# Fitting a minibinder to an Amycolatopsis winged helix protein

The surface covered by this binder is largely helical and nonpolar. Leucine, valine, proline and phenylalanine form one patch, helical stretches rich in alanine and valine form another, and a few polar and positively charged side chains lie alongside. The target is a winged helix DNA-binding domain-containing protein from Amycolatopsis.

Target sequence: MPAFQRELDPLLLLPVRLFIACLLADMRWCEDVTVQGVLGLSERKFAPHVERLRVAGYLESQTEGRRVKLRLTTLGLDRLTEHVKVLNRVASTAAELVAAQRAALRPPDRL

Starting binder, 80 residues: SKEEMLEELKEIAEAFGIDPEYYEAFEEFIESPNPKTLEKFDEVMEKLEEEAEEKGDEKAMLFLIYISYNAVTFFLKKLA

Folding the sequences together gives this model.
Amino acid sequence: MPAFQRELDPLLLLPVRLFIACLLADMRWCEDVTVQGVLGLSERKFAPHVERLRVAGYLESQTEGRRVKLRLTTLGLDRLTEHVKVLNRVASTAAELVAAQRAALRPPDRL
Amino acid sequence: SKEEMLEELKEIAEAFGIDPEYYEAFEEFIESPNPKTLEKFDEVMEKLEEEAEEKGDEKAMLFLIYISYNAVTFFLKKLA
Repeated sequence: MPAFQRELDPLLLLPVRLFIACLLADMRWCEDVTVQGVLGLSERKFAPHVERLRVAGYLESQTEGRRVKLRLTTLGLDRLTEHVKVLNRVASTAAELVAAQRAALRPPDRL
Repeated sequence: SKEEMLEELKEIAEAFGIDPEYYEAFEEFIESPNPKTLEKFDEVMEKLEEEAEEKGDEKAMLFLIYISYNAVTFFLKKLA
């Protein structure tokens, strides 16, 4: 448990930020309104997630008039790739640990 | 399947003492993926992360990891 917590990226642990990174995984420039539209999030909810990723260097923005385009950086793709590898590895381990906890909390009291 | 995944998550949430609010928001998103359910899901996941970090609650953090895995798997399948 502690080992995979250190391997996971806190910025990508929240599903919406993970979704944003996945939508930009081809590293092409994509309009922010297109990404936002796929998710269906309000600006109030979408913008802070984008800013967190931008400040960390995971994505970059380009402004042309009123248009804002987003692209995942090389750092962002590397972090996403490693995060997904860890998620895949942890999924069965987490399920096993949770199943053991669940069994301990459900005594066999059937008659 | 979607039904099996949701049932497993409910059982895990109960075993870990996770507030139903967190599981229910995820279930609503999976059953009816739309802007409203996604915003609610995002909101409760931020709350879960904040509380888990503040309390050092390893069970809540493990639950968040498990939800994140299932959420992204669902999302990617929907895009395909």

Binder helix 3 lies against target Leu14 to Val16 and the region from Leu39 to His49. Helix 4 spans a broad area that includes target Phe19, Leu23 and Leu87 to Ala94, while helix 1 meets target Val98 and Arg102.

All structures here are computer models, and all effects on binding are predicted from them rather than measured. Each mutant is made from, and compared with, the best design so far. Mutations always refer to the binder.

## p.Glu39Arg and p.Tyr66Phe

The mutant carrying p.Glu39Arg and p.Tyr66Phe is predicted to bind much more weakly than the starting design. Binder Glu39 rests against target Leu41 and Lys45 and hydrogen-bonds to Ser42, whereas binder Tyr66 only grazes the target. Losing those hydrogen bonds may be costly, but the mutant cannot be placed reliably, and this pair alone does not separate the two effects.

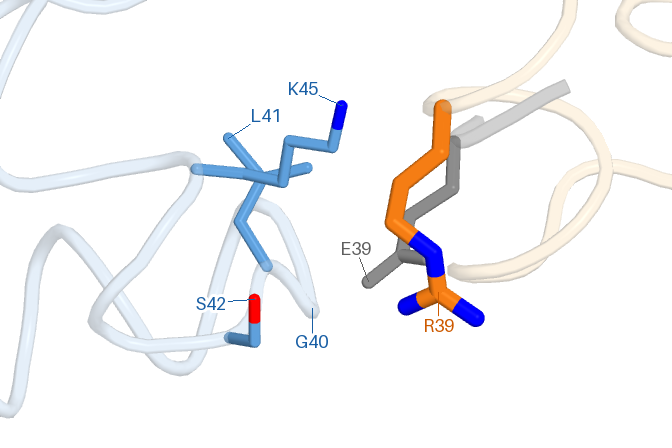
Close-up of p.Glu39Arg, with the old side chain gray, the new one orange, and target Gly40, Leu41, Ser42 and Lys45 blue. Here and below, any dashes link polar atoms that lie close in one sampled model; the text goes by what most predictions agree on, which may be fewer bonds.

## p.Tyr66Phe and p.Ser68Leu

Combining p.Tyr66Phe with p.Ser68Leu leaves predicted binding about unchanged, and neither is kept. On helix 4, Phe66 settles against target Ala91. Leu68 gives up serine's hydrogen bond to the target Leu13 backbone and touches Leu13, Pro15 and Leu87, while binder Leu64 loses its contact with Leu13. The new packing may simply offset these losses.

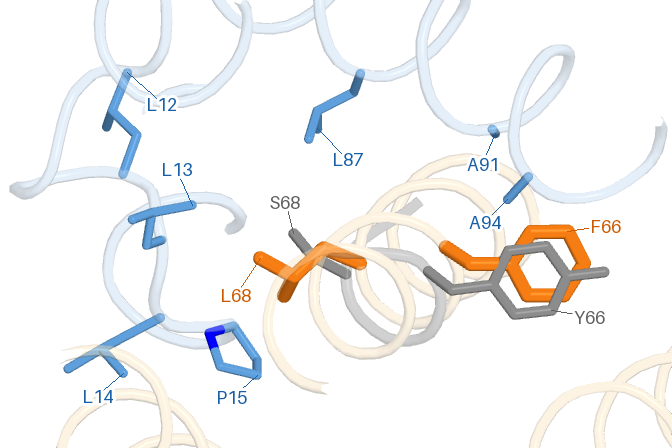
p.Ser68Leu and p.Tyr66Phe beside target Leu13, Pro15, Leu87 and Ala91.

## p.Glu39Lys

On its own, p.Glu39Lys scores far below the starting design. No dependable bound arrangement emerges. Lysine's side chain cannot accept hydrogen bonds as glutamate's does, which suggests that the starting design relies on the link to target Ser42.

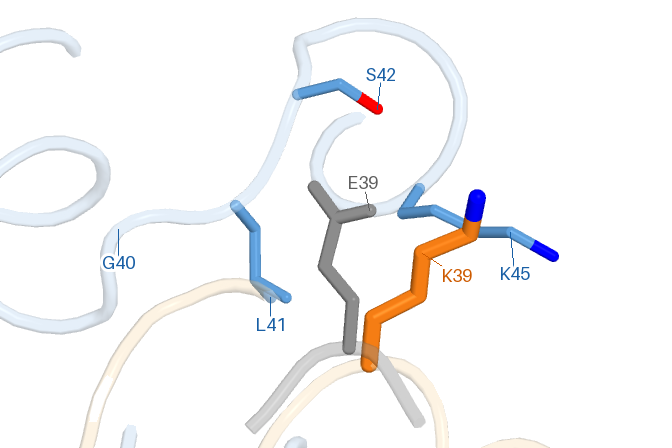
p.Glu39Lys near target Leu41, Ser42 and Lys45.

## p.Leu38Glu and p.Met61Leu

Together, p.Leu38Glu and p.Met61Leu bring a large predicted loss. Binder Leu38 nestles among target Val16, Leu39 and Leu41, and binder Met61 touches target Gln5. Burying a carboxylate among nonpolar groups is a plausible cause, although the mutant's placement is uncertain and the change at 61 may contribute.

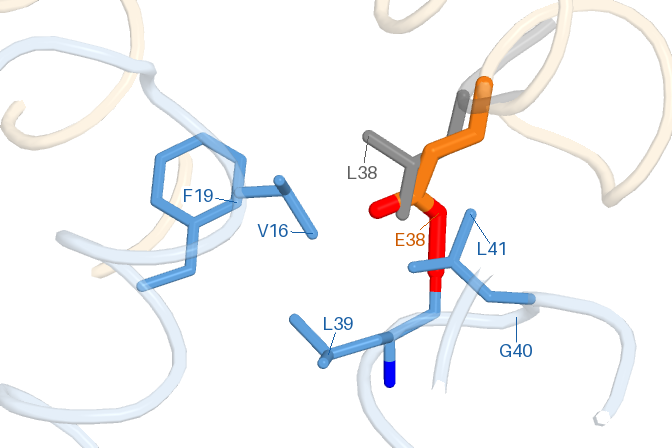
p.Leu38Glu among target Val16, Phe19, Leu39 and Leu41.

## p.Glu39Tyr and p.Met61Thr

With p.Glu39Tyr and p.Met61Thr, the design is less likely to bind, by the model. A bulky ring replaces the carboxylate that engages target Ser42, and short threonine may not reach target Gln5. Either could matter, since the new contacts are unresolved.

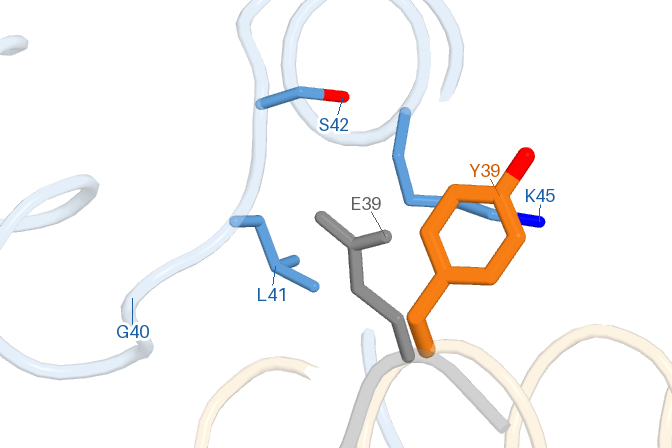
p.Glu39Tyr alongside target Leu41, Ser42 and Lys45.

## p.Pro35Ile and p.Asp42Glu

Predicted binding falls sharply with p.Pro35Ile and p.Asp42Glu. On helix 3, Pro35 sits against target Gly40, while Asp42 touches target Val16 and hydrogen-bonds to His49. Glutamate preserves the charge but adds a carbon, perhaps spoiling that bond's geometry. The model offers no trustworthy complex in which to check this.

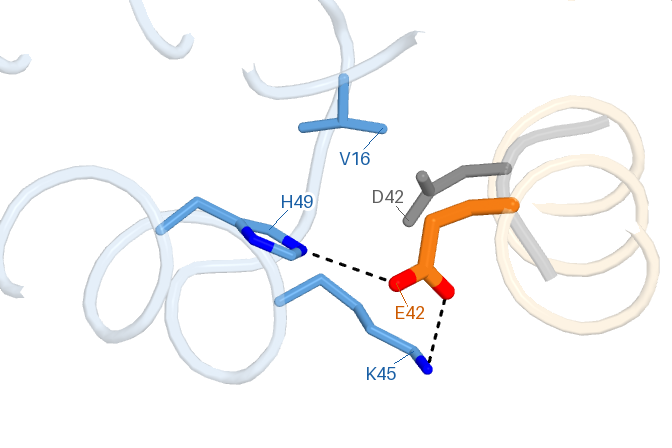
p.Asp42Glu with target Val16, Lys45 and His49.

## p.Leu62Met

The p.Leu62Met mutant scores about level with the starting design and is not retained. Methionine keeps leucine's contacts with target Met1, Phe4 and Ala94 and also reaches Val90 and Thr93. Touching more residues does not necessarily improve a prediction.

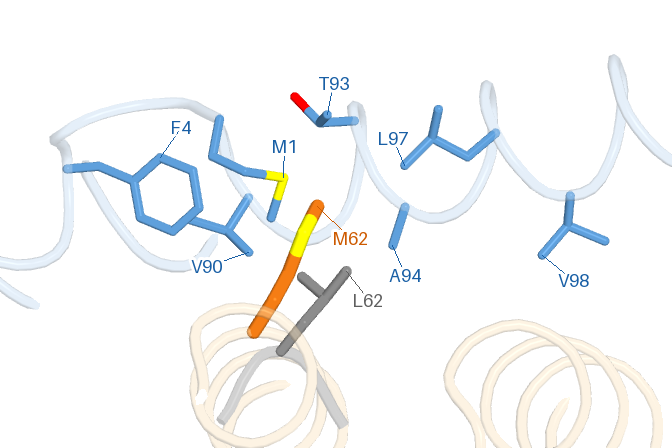
p.Leu62Met amid target Met1, Phe4, Val90, Thr93 and Ala94.

## p.Glu14Arg and p.Asp42Asn

The pair p.Glu14Arg and p.Asp42Asn gives a predicted loss. Binder Glu14, on helix 1, has no consistent target partner, so suspicion falls on removing the charge beside target His49. That remains an inference, as the mutations come together and the mutant's position is unclear.

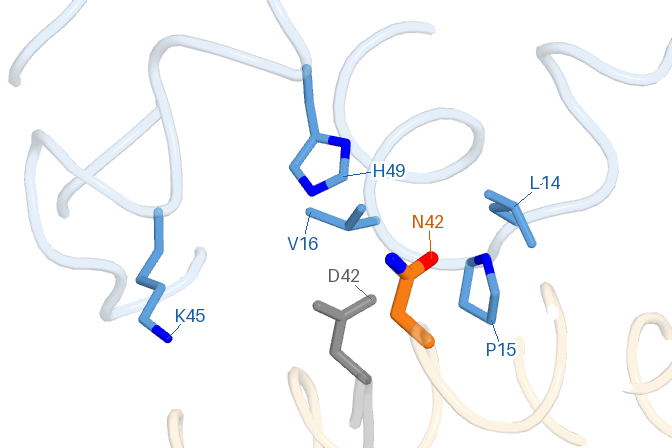
p.Asp42Asn near target Pro15, Val16, Lys45 and His49.

## p.Leu76Asp

With p.Leu76Asp, the binder is predicted to bind more weakly. Leu76, late in helix 4, lies against target Cys22. A short, charged aspartate probably suits this nonpolar contact poorly, though the model settles on no clear binding mode.

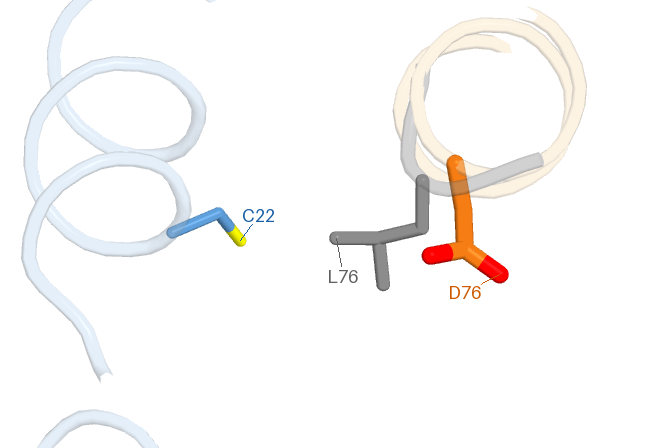
p.Leu76Asp next to target Cys22.

## p.Asp42Glu and p.Met45Leu

Introducing p.Asp42Glu with p.Met45Leu puts the mutant far below the starting design, which remains the best design so far. Binder Met45 normally covers target Pro15, a helical turn from Asp42, and the new contacts cannot be assigned. Another large predicted loss involving Glu42 hints that length matters there, without isolating it.

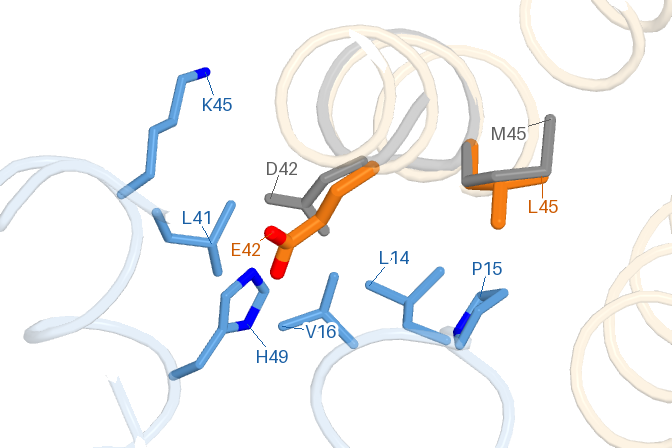
p.Asp42Glu and p.Met45Leu, overlaid on the earlier design's pose, with target Pro15, Val16 and His49.

## p.Glu49Leu

The p.Glu49Leu mutant is predicted to bind much more tightly and becomes the best design so far. On helix 3, Glu49 lies against target Leu14, whereas Leu49 meets target Leu13. Replacing a charge with a hydrocarbon likely suits this leucine-rich stretch.

Other contacts shift too. Binder Ile12, Phe16 and Leu62 gain target Ala94, Leu97 and Val90, respectively. Binder Leu62 and Ile65 release target Phe4, and binder Leu64 leaves target Leu13.

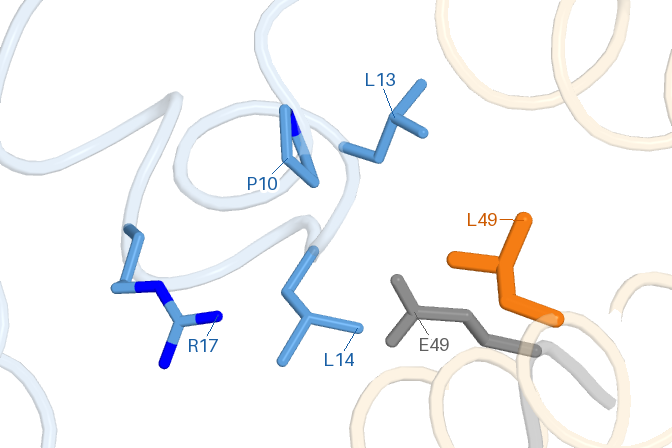
p.Glu49Leu beside target Pro10, Leu13, Leu14 and Arg17.

## p.Phe75Val

Added to the Leu49 design, p.Phe75Val causes a large predicted loss. The phenylalanine ring on helix 4 spans target Phe19, Leu23 and Leu39, but valine reaches only Phe19. Both side chains are hydrophobic, so size and shape appear to matter here.

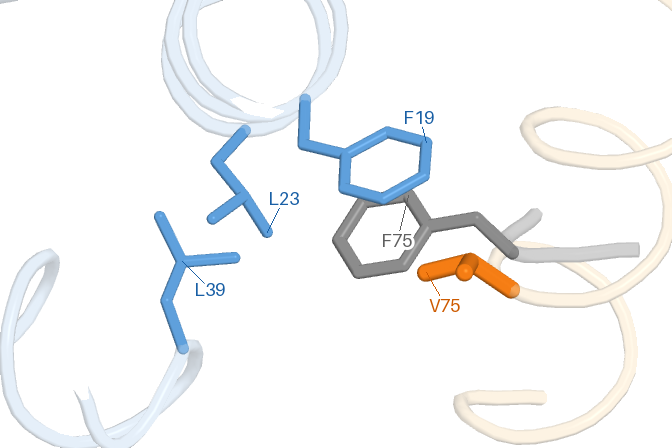
p.Phe75Val facing target Phe19, Leu23 and Leu39.

## p.Pro35Asn and p.Phe41Tyr

By the model, p.Pro35Asn with p.Phe41Tyr makes binding far less likely. The two positions keep their respective target partners, Gly40 and Pro15, so local contacts do not explain the result. Among several shifts elsewhere, binder Ile12 and Phe16 lose target Ala94 and Leu97, which may reflect a change in how the binder sits.

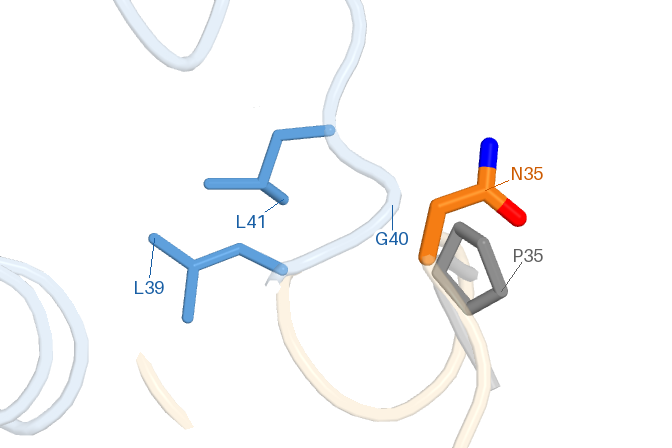
p.Pro35Asn by target Leu39, Gly40 and Leu41.

## p.Leu38Phe

The p.Leu38Phe mutant scores far below the best design so far. Leucine here contacts target Val16, Phe19, Leu39 and Leu41; the ring keeps the first two but trades the others for Pro15. Binder Asp42 also loses its hydrogen bond to target His49, and binder Phe75 leaves target Leu23. The extra bulk seems to unsettle the interface, despite a new hydrogen bond from binder Tyr69 to target Asn88.

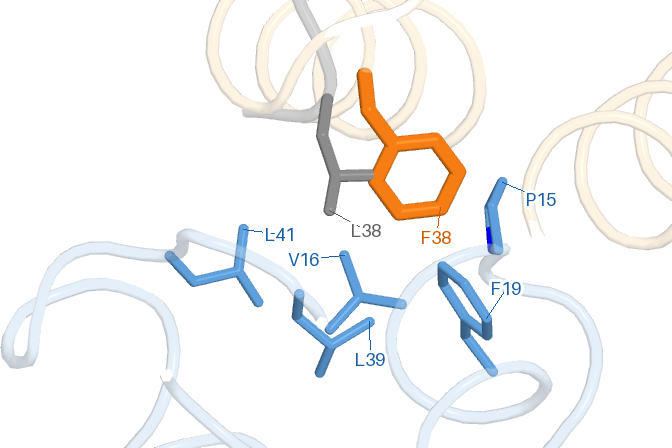
p.Leu38Phe among target Pro15, Val16, Phe19, Leu39 and Leu41.

## p.Phe41Tyr and p.Met45Trp

Much weaker binding is predicted for p.Phe41Tyr with p.Met45Trp. Both positions still touch target Pro15, and tryptophan spreads onto Leu13 and Leu14. Meanwhile, binder Leu49 loses target Leu13 and binder Leu38 loses target Val16. The large indole may displace useful packing, though Tyr41 could share responsibility.

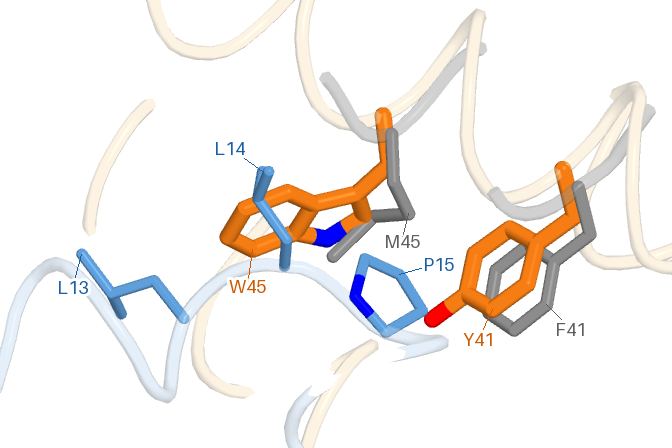
p.Met45Trp and p.Phe41Tyr against target Leu13, Leu14 and Pro15.

## p.Ala15Met and p.Ile65Leu

The combination of p.Ala15Met and p.Ile65Leu yields a predicted gain, and both join Leu49 in the best design so far. On helix 1, Ala15 touches only target Gln101, while methionine also reaches Leu97 and Val98. On helix 4, Leu65 keeps target Leu8 and Val90 and adds Leu87. Either mutation could help by covering more nonpolar surface.

Among other shifts, binder Ile12 gains target Leu97 and binder Phe75 gains target Val38, while binder Met61 and Leu76 part from target Gln5 and Cys22.

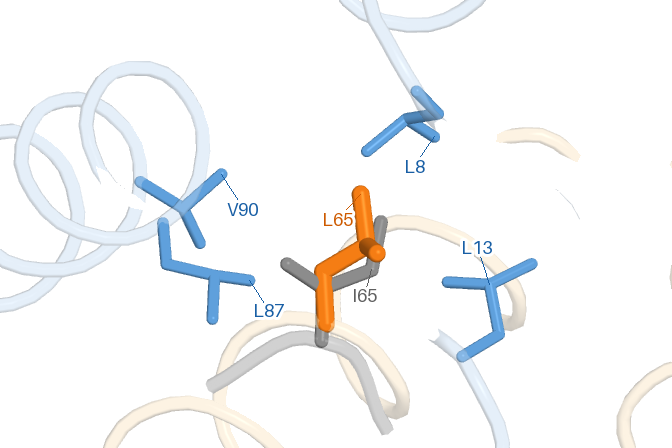
p.Ile65Leu with target Leu8, Leu13, Leu87 and Val90.

## p.Glu39Arg

In this background, p.Glu39Arg makes little predicted difference and is not kept. Arginine retains contact with target Lys45 but loses Leu41. By now binder Glu39 no longer hydrogen-bonds to target Ser42, which may explain why a positive residue is tolerated here although lysine scores so poorly in the starting design.

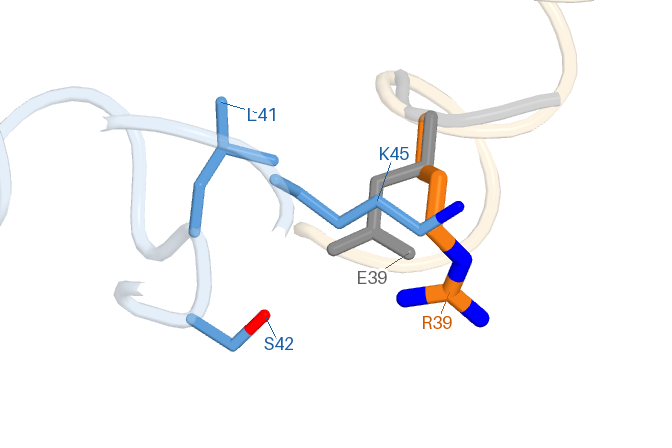
p.Glu39Arg near target Leu41, Ser42 and Lys45.

## p.Tyr69Phe

The p.Tyr69Phe mutant roughly ties with the best design so far, so tyrosine stays. Either ring lies against target Leu87, Asn88 and Ala91, suggesting that the hydroxyl adds little.

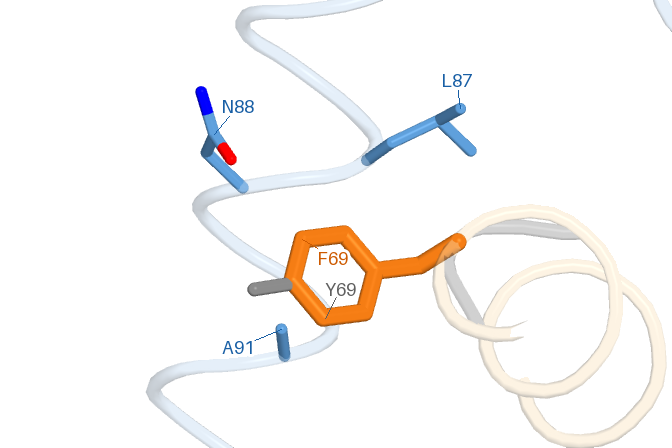
p.Tyr69Phe against target Leu87, Asn88 and Ala91.

## p.Glu39Gln and p.Asp42Thr

A large predicted loss follows p.Glu39Gln with p.Asp42Thr. Binder residue 39 moves from target Leu41 and Lys45 to Gly40. Binder Thr42 touches target Pro15, Val16 and Phe19 but lacks aspartate's hydrogen bonds to His49 and the Val16 backbone. The added packing probably cannot replace those bonds, though Gln39 may also contribute.

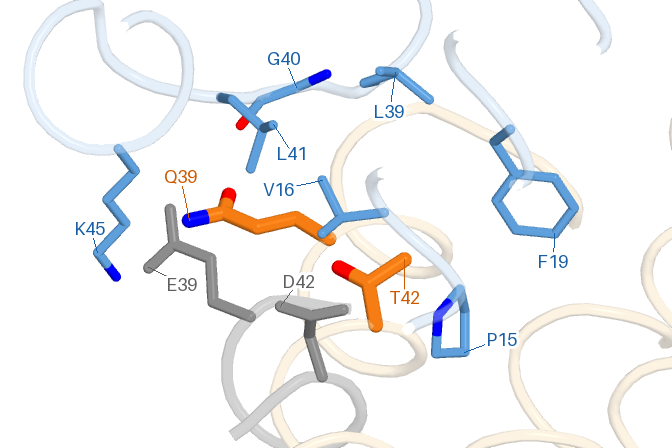
p.Asp42Thr and p.Glu39Gln with target Pro15, Val16, Phe19, Gly40 and Lys45.

## The final design and what this target wants

The best design overall carries p.Ala15Met, p.Glu49Leu and p.Ile65Leu. It scores far above the start, and its interface is modelled with confidence.

Final sequence: SKEEMLEELKEIAEMFGIDPEYYEAFEEFIESPNPKTLEKFDEVMEKLLEEAEEKGDEKAMLFLLYISYNAVTFFLKKLA

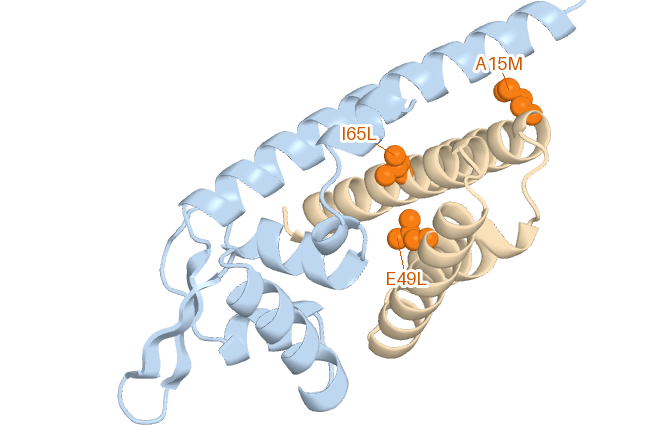
The whole final complex, with the target pale blue, the binder pale orange, and side chains that differ from the start as orange spheres.

The predictions favor a broad nonpolar face with well-matched side chains. On the binder, that means leucine at 49 against target Leu13, leucine at 38 among target Val16, Phe19, Leu39 and Leu41, and phenylalanine at 75 across target Phe19, Leu23, Val38 and Leu39. Binder Met15 and Leu65, assessed only together, extend the coverage around target Leu97 and Leu87.

The favored polar anchor is binder Asp42, hydrogen-bonded to target His49 and the Val16 backbone. Every mutant replacing it scores lower, though each carries a second mutation. Glutamate is the safest choice at binder position 39, where tolerance depends on the background. Position 62 accepts leucine or methionine, and 69 accepts tyrosine or phenylalanine.

The predictions argue against shrinking binder residue 75, enlarging 38 or placing aspartate at 76. Paired mutations also suggest avoiding a charge at 38, tyrosine at 41, and replacement of Pro35 or Met45. Added bulk appears worthwhile only where it leaves the main existing contacts intact.